Client: The target is Tubby C 2 from Eubacteriales, possibly a single domain of it: MKYFIKRDVCADFGAFEIYDETGIEKYLAEFSKSKRSRKIIIHSADEIFVKIRCLSVSNIIACNINAGGKKMRILMGVNRNELVCICSGVNWKICGNIAQKSFSVQDVDNTVIAVQKRVFSSTESYELDVFSPSNELLSISVAVCINMLNTVDNPVRQAV

The starting minibinder is: MTQEELEKIIEEKVKYLRENGEDAMALELTVRDEDGNEIIIKVVVFDDGSSIYFYLSEDGIKFYDSLDGFEILSVN

Folding the sequences together gives this model.
Amino acid sequence: MKYFIKRDVCADFGAFEIYDETGIEKYLAEFSKSKRSRKIIIHSADEIFVKIRCLSVSNIIACNINAGGKKMRILMGVNRNELVCICSGVNWKICGNIAQKSFSVQDVDNTVIAVQKRVFSSTESYELDVFSPSNELLSISVAVCINMLNTVDNPVRQAV
Amino acid sequence: MTQEELEKIIEEKVKYLRENGEDAMALELTVRDEDGNEIIIKVVVFDDGSSIYFYLSEDGIKFYDSLDGFEILSVN
């Protein structure tokens, strides 16, 4: 299943519009602030499918993902001058160029779960290919977390 | 120390910091690992009370689901 992810630069706190391969908006990922953390809600109309809580600590962005009872945690940060993303709760590996938003998601046996490519655009646009319907929400959640990172100066500070 | 005991200690530290007007979303644990090394574990405390533990070094980021097997020396 293929999705097109587009940053909505007009949203007050940021948003990603998520279109299916027919061009119909399937999900909206909206960012919000709270006193203690940043939150991302991935929803369709009035139904919430994913809640993500993000905090920045020591130039690391920690995200706690809850997708319909499936839980995942990720850490994003710089390791040896390279932006990396590390998963827990599911045994996924995130490989490729995280800073350029071009990456693959693999399981423990190197089976490809999802692949994201950056699309040429004056706005930030991405193509996400998810190879199994059961991994749709977690794969979209990983992509949103990575895509919220700014590629310019300090990617870990901009995700919150 | 058990993970449950550690979580209670973190909860008490968060309460103390908030009562003193401090930000309690990020803590540091000084621990001793299985090899006897003293290291600093970073703790991120989310608003639902859950925590993420990680070790940050020049060589990488190490993620922990629990700190069972570590000796907790201090919470800061």

Consultant: All structures and binding effects discussed here are computed predictions, not measurements.

Client: The first step is D59E, in a binder loop where D59 forms a salt bridge with target R80. Is the variant a stronger binder or a weaker one?

Consultant: Neither; it is predicted to bind equivalently. E59 only grazes target N79 and R80, so the bridge seems dispensable. The start remains the parent sequence, which changes only when a step improves on it.

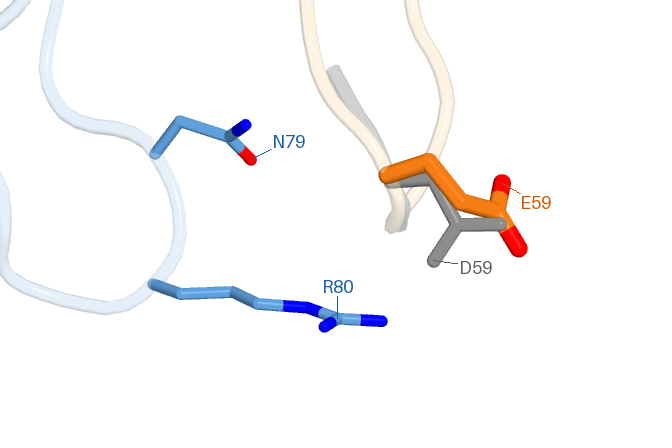
D59E beside target N79 and R80, with the old side chain gray, the new one orange and target residues blue. Here and below, any dashes link polar atoms that lie close in one sampled model; the text goes by what most predictions agree on, which may be fewer bonds.

Client: Binder loop residue D48 rests against target R53 in a salt bridge. How does D48E rank against the parent sequence?

Consultant: Level with it, in the predictions. E48 hydrogen-bonds to target N64 instead, perhaps an even trade.

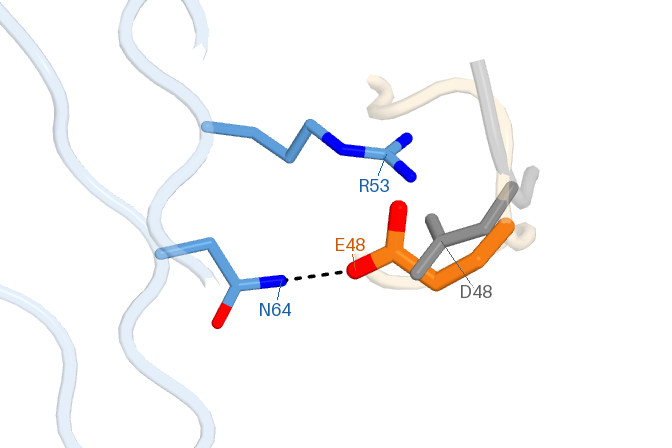
D48E with target R53 and N64.

Client: F54, in binder strand 3, lies against target I60 and L75. Would F54D be an upgrade?

Consultant: No, a predicted downgrade, with no reliable placement on the target. A charged carboxylate probably suits this hydrophobic patch poorly.

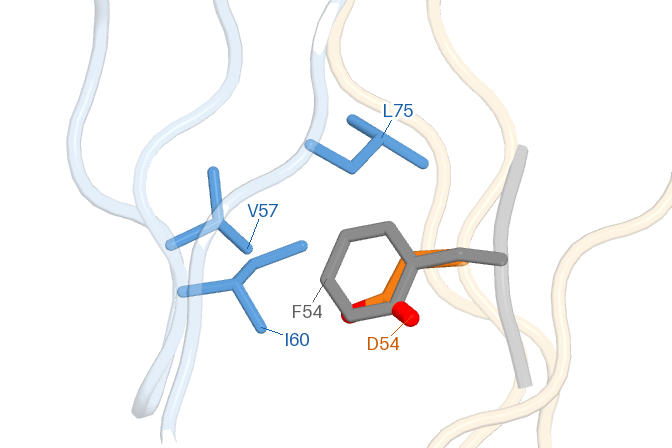
F54D with target V57, I60 and L75.

Client: Does D48H, replacing that loop partner of target R53, weaken or strengthen binding?

Consultant: It weakens predicted binding and leaves the pose uncertain. Since glutamate is tolerated, negative charge may matter near this basic stretch of the target.

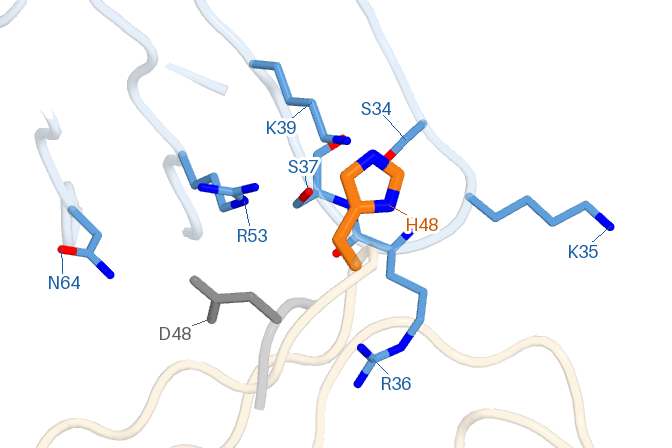
D48H laid onto the parent pose, with target S34, K35, R36, S37, K39, R53 and N64.

Client: F46, in binder strand 2, contacts target R53, C54, L55, A62 and N64. Is the F46E variant stronger or weaker?

Consultant: Weaker, as modelled, and its contacts cannot be assigned with confidence. Any attraction to target R53 apparently fails to replace the ring's broad packing.

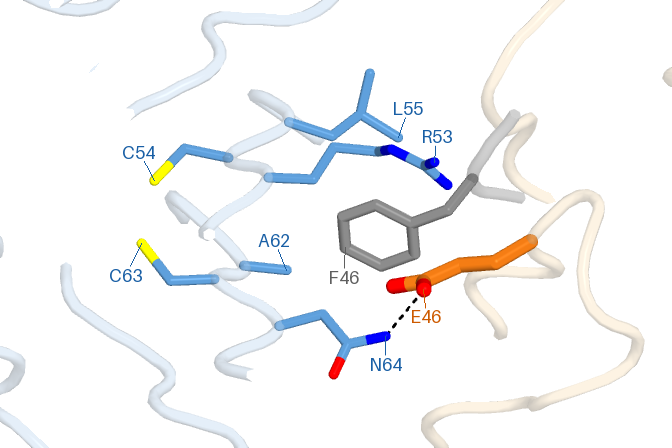
F46E with target R53, C54, L55, A62, C63 and N64.

Client: In the binder, V45 in strand 2 brushes target L55, and I52 in strand 3 leans on target R73. Where does V45I plus I52R rank?

Consultant: Below the parent sequence in predicted binding, without a dependable pose. The new arginine might repel target R73, but the two mutations' effects cannot be separated.

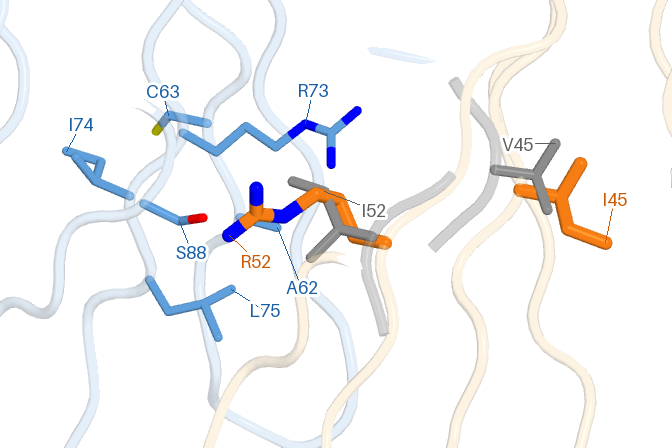
I52R and V45I laid onto the parent pose, with target A62, C63, R73, I74, L75 and S88.

Client: M25, in binder strand 1, touches target R36 and L55. Is M25Q an upgrade?

Consultant: No, the prediction is more of a wash. Q25 keeps the contact with target L55, suggesting that the one with R36 adds little.

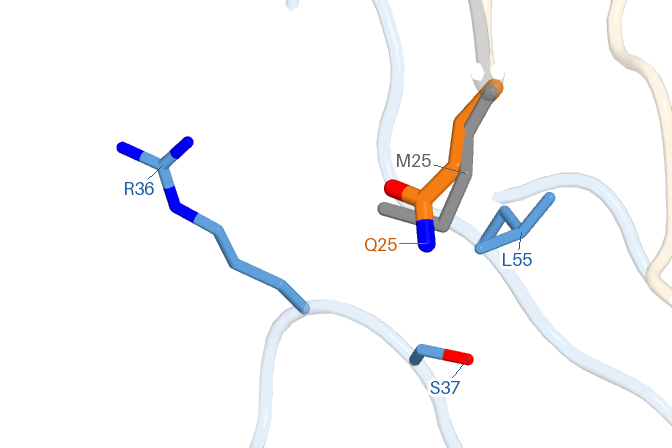
M25Q with target R36, S37 and L55.

Client: K42, in binder strand 2, sits against target S58 and hydrogen-bonds to it. Does K42H weaken or strengthen binding?

Consultant: It strengthens predicted binding and joins the parent sequence. H42 packs against target V57, where a compact ring may fit better than a flexible, charged lysine. Meanwhile, binder M25 loses its packing with target R36 and L55, and binder F46 with target L55.

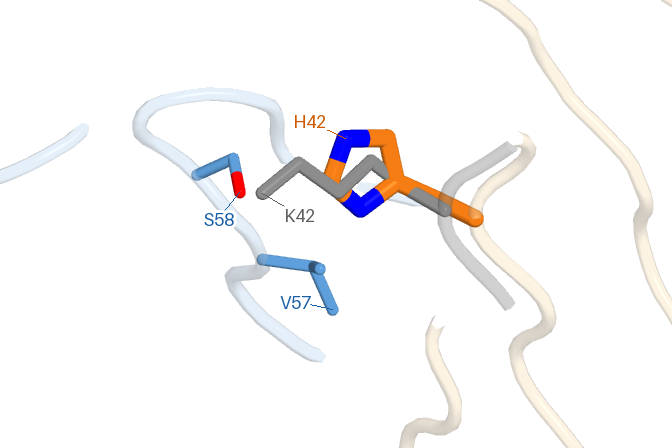
K42H with target V57 and S58.

Client: In the binder's loops, D23 now hydrogen-bonds to target S34 and S37, while D48 just reaches target N64. Does D23K with D48G make a stronger or weaker binder?

Consultant: A far weaker one, by prediction, with no trustworthy pose. Removing two acids and adding a lysine near basic target residues is plausibly unfavorable, though neither mutation can be blamed alone.

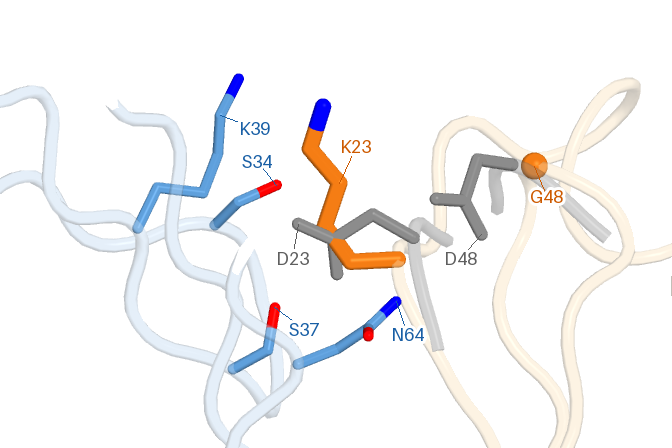
D23K and D48G laid onto the parent pose, with target S34, S37, K39 and N64.

Client: Binder F46 now rests on target R53 and N64. How does F46M rank?

Consultant: Far below the parent sequence in computed binding, and its placement is unresolved. Hydrophobicity alone seems insufficient; the flat ring may be what counts.

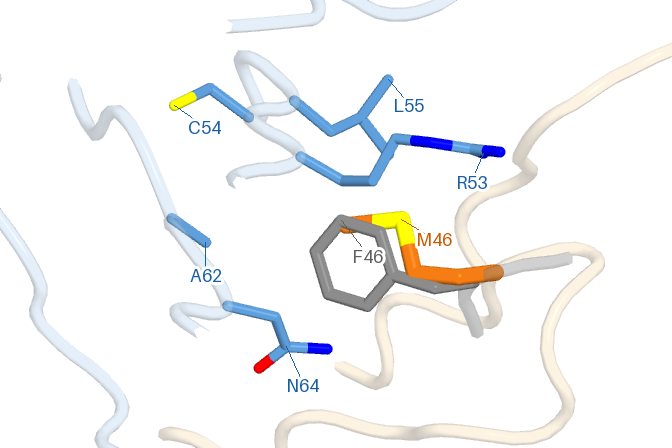
F46M with target R53, C54, L55, A62 and N64.

Client: Suppose the binder takes A24F and S57Q. A24, in strand 1, makes a backbone hydrogen bond to target R36; S57, in strand 3, has no steady target contact. Is that an upgrade?

Consultant: No, a large predicted downgrade, with no clear binding arrangement. Phenylalanine might crowd a closely fitting spot, although S57Q could contribute.

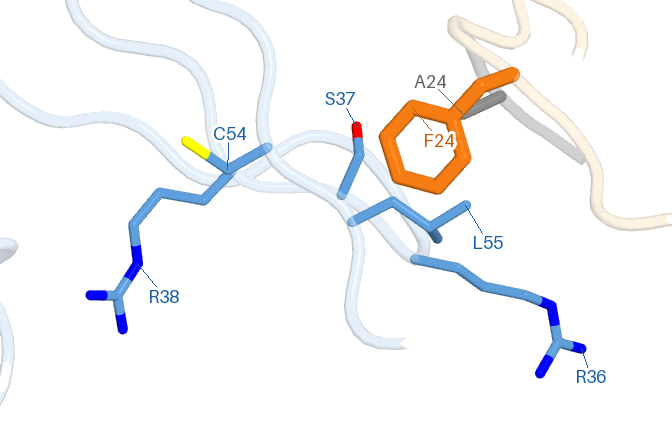
A24F with target R36, S37, R38, C54 and L55.

Client: Does I52E, replacing the binder isoleucine against target R73, weaken or strengthen binding?

Consultant: It greatly weakens modelled binding, and no convincing pose emerges. A salt bridge might look possible, but this position probably needs nonpolar packing, which also fits the earlier result involving I52R.

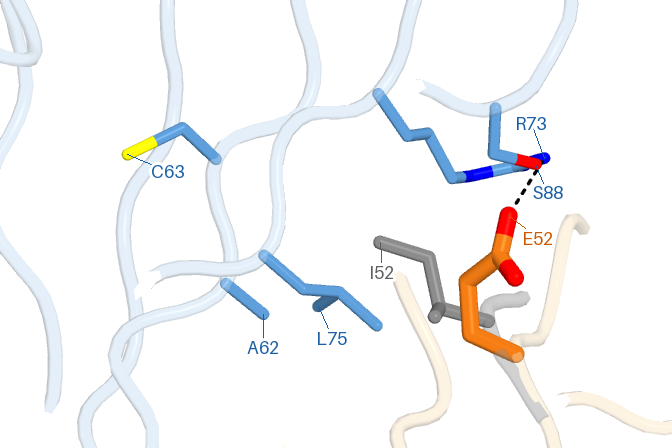
I52E with target A62, C63, R73, L75 and S88.

Client: In the binder, L56 in strand 3 contacts target I60, while loop residue S66 has no lasting target contact. Is L56S plus S66N stronger or weaker?

Consultant: Far stronger, as predicted, and both enter the parent sequence. S56 still meets target I60, N66 has no steady target partner, and binder D48 gains a hydrogen bond to target N64. These contacts do not explain so large a gain, and neither mutation can be credited alone.

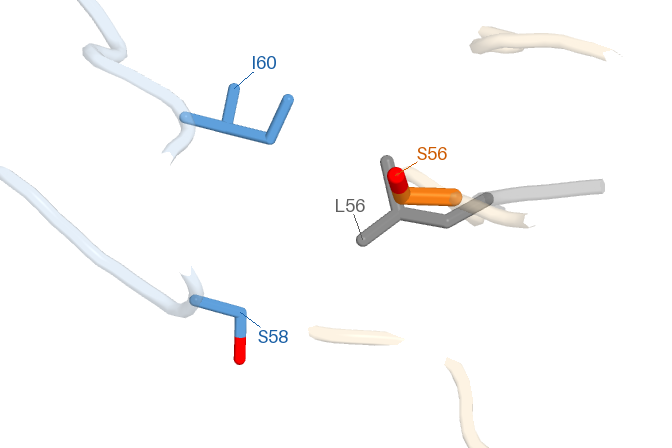
L56S with target S58 and I60.

Client: S50, in binder strand 3, hydrogen-bonds to target N64. Where does S50K rank?

Consultant: Far below the parent sequence, the predictions say. K50 finds no stable contact and the binder shifts. Its M25 and F46 gain packing, but its D23 and A24 lose their holds on target K39 and L55, respectively. Lysine is probably too long to stand in for serine.

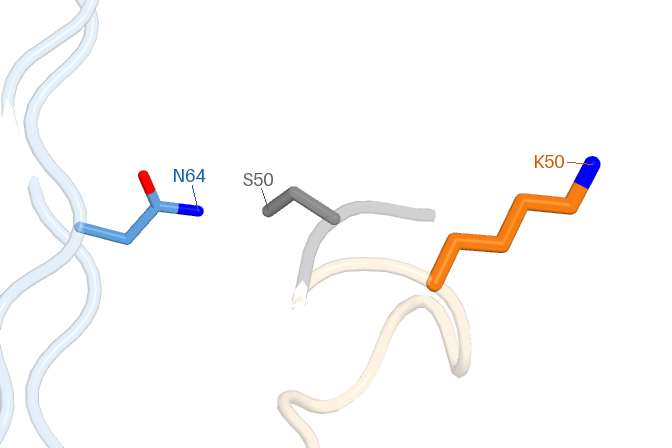
S50K with target N64.

Client: Binder loop residue E58 skims target N79 and R80. Would E58M be an upgrade?

Consultant: No, it is expected to be a wash. M58 touches them just as lightly, so this side chain likely matters little.

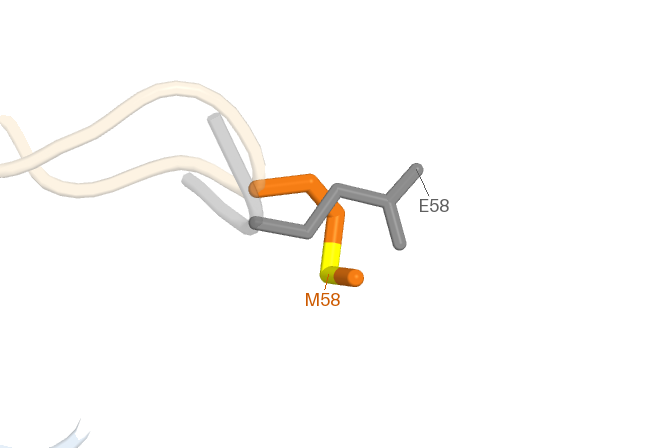
E58M, with no target residue near enough to be drawn.

Client: F63, in binder strand 4, spreads over target R73, I74, L75, I86, C87 and S88. Does F63S weaken or strengthen binding?

Consultant: Neither; predicted binding holds steady. S63 only grazes target L75, I86 and S88. Binder I52 gains packing with target L75, which may compensate, and binder D23 moves its packing from target K39 to R53. A residue with many contacts need not be essential.

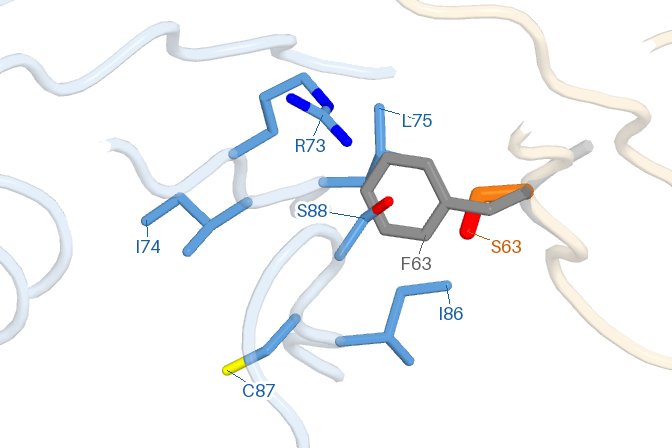
F63S with target R73, I74, L75, I86, C87 and S88.

Client: G60, in binder strand 4, hardly reaches target N79. Is the G60Q variant stronger or weaker?

Consultant: Stronger, as computed, so G60Q joins the parent sequence. Q60 makes a backbone hydrogen bond to target N79. Binder E58 gains a backbone-to-backbone bond with target R80 and binder I61 packs against target N79, while binder V44 leaves target A62. Replacing flexible glycine may steady this strand.

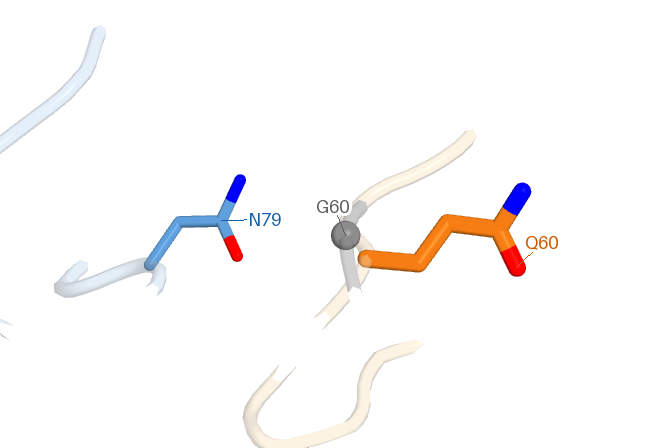
G60Q with target N79.

Client: K62, in the same binder strand, lightly touches target L75 and I86. How does K62H rank?

Consultant: Level with the parent sequence in predicted binding. H62 keeps the same faint contacts, suggesting a peripheral position.

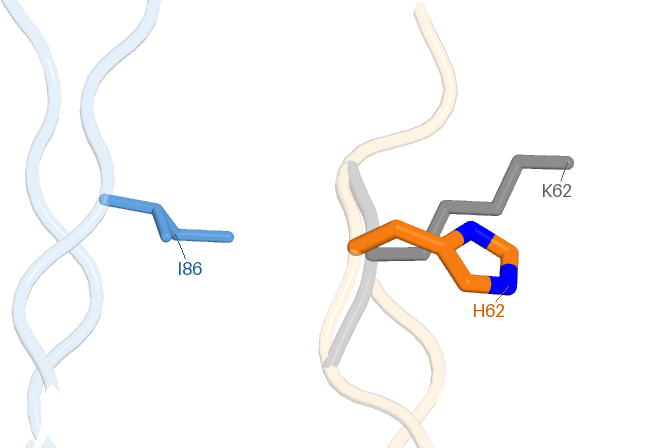
K62H with target I86.

Client: Suppose F46L replaces the binder ring lying against target R53 and N64. Is that an upgrade?

Consultant: No, a large predicted downgrade. L46 retains packing with target N64 but not R53. As with glutamate and methionine, the likely shortfall is the missing aromatic face against arginine.

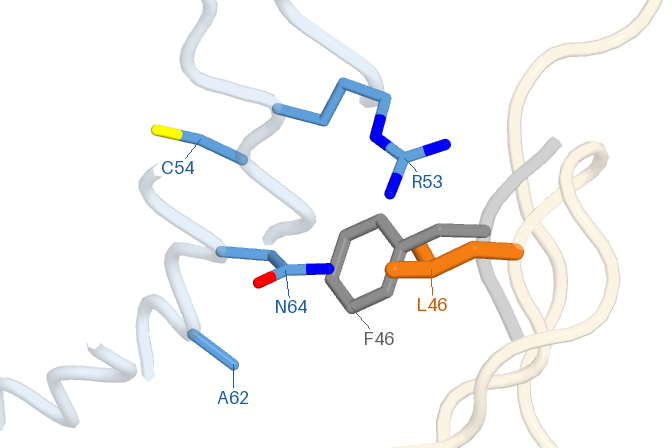
F46L with target R53, C54, A62 and N64.

Client: Which design is best overall?

Consultant: The one carrying K42H, L56S, G60Q and S66N, which has a confidently modelled interface and far better predicted binding than the start: MTQEELEKIIEEKVKYLRENGEDAMALELTVRDEDGNEIIIHVVVFDDGSSIYFYSSEDQIKFYDNLDGFEILSVN

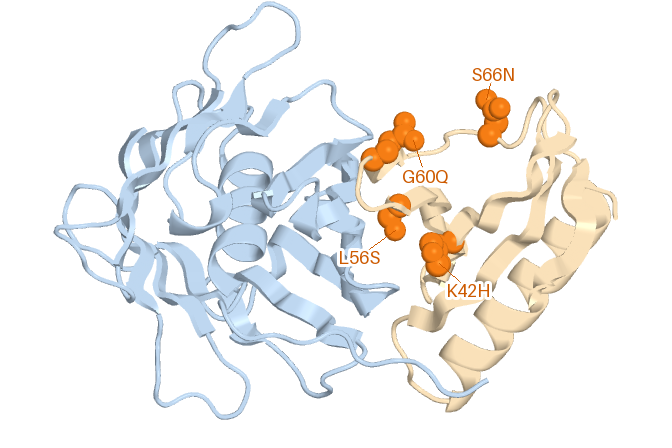
The whole final complex, with the target pale blue, the binder pale orange and side chains that differ from the start as orange spheres.

Client: What does this target want from a binder?

Consultant: The predictions favor an aromatic ring at binder position 46 against target R53 and N64, nonpolar packing at 52 against target A62 and R73, and a hydrophobic side chain at 54 over target V57, I60 and L75. Around these, they favor a small hydrogen-bonding residue at binder position 50 and an acid at 48. Binder D23 and D47 form salt bridges with target K39 and R53, though neither is tested alone.

They also favor histidine at binder position 42, glutamine over glycine at 60, and S56 with N66 as a pair. Binder positions 25, 58, 59, 62 and 63 each tolerate the one substitution tried. The predictions argue against losing the ring at 46, putting charge at 52 or an acid at 54, placing lysine at 50 and, less certainly, adding bulk at 24 or stripping acids from the loops facing the target's basic patch.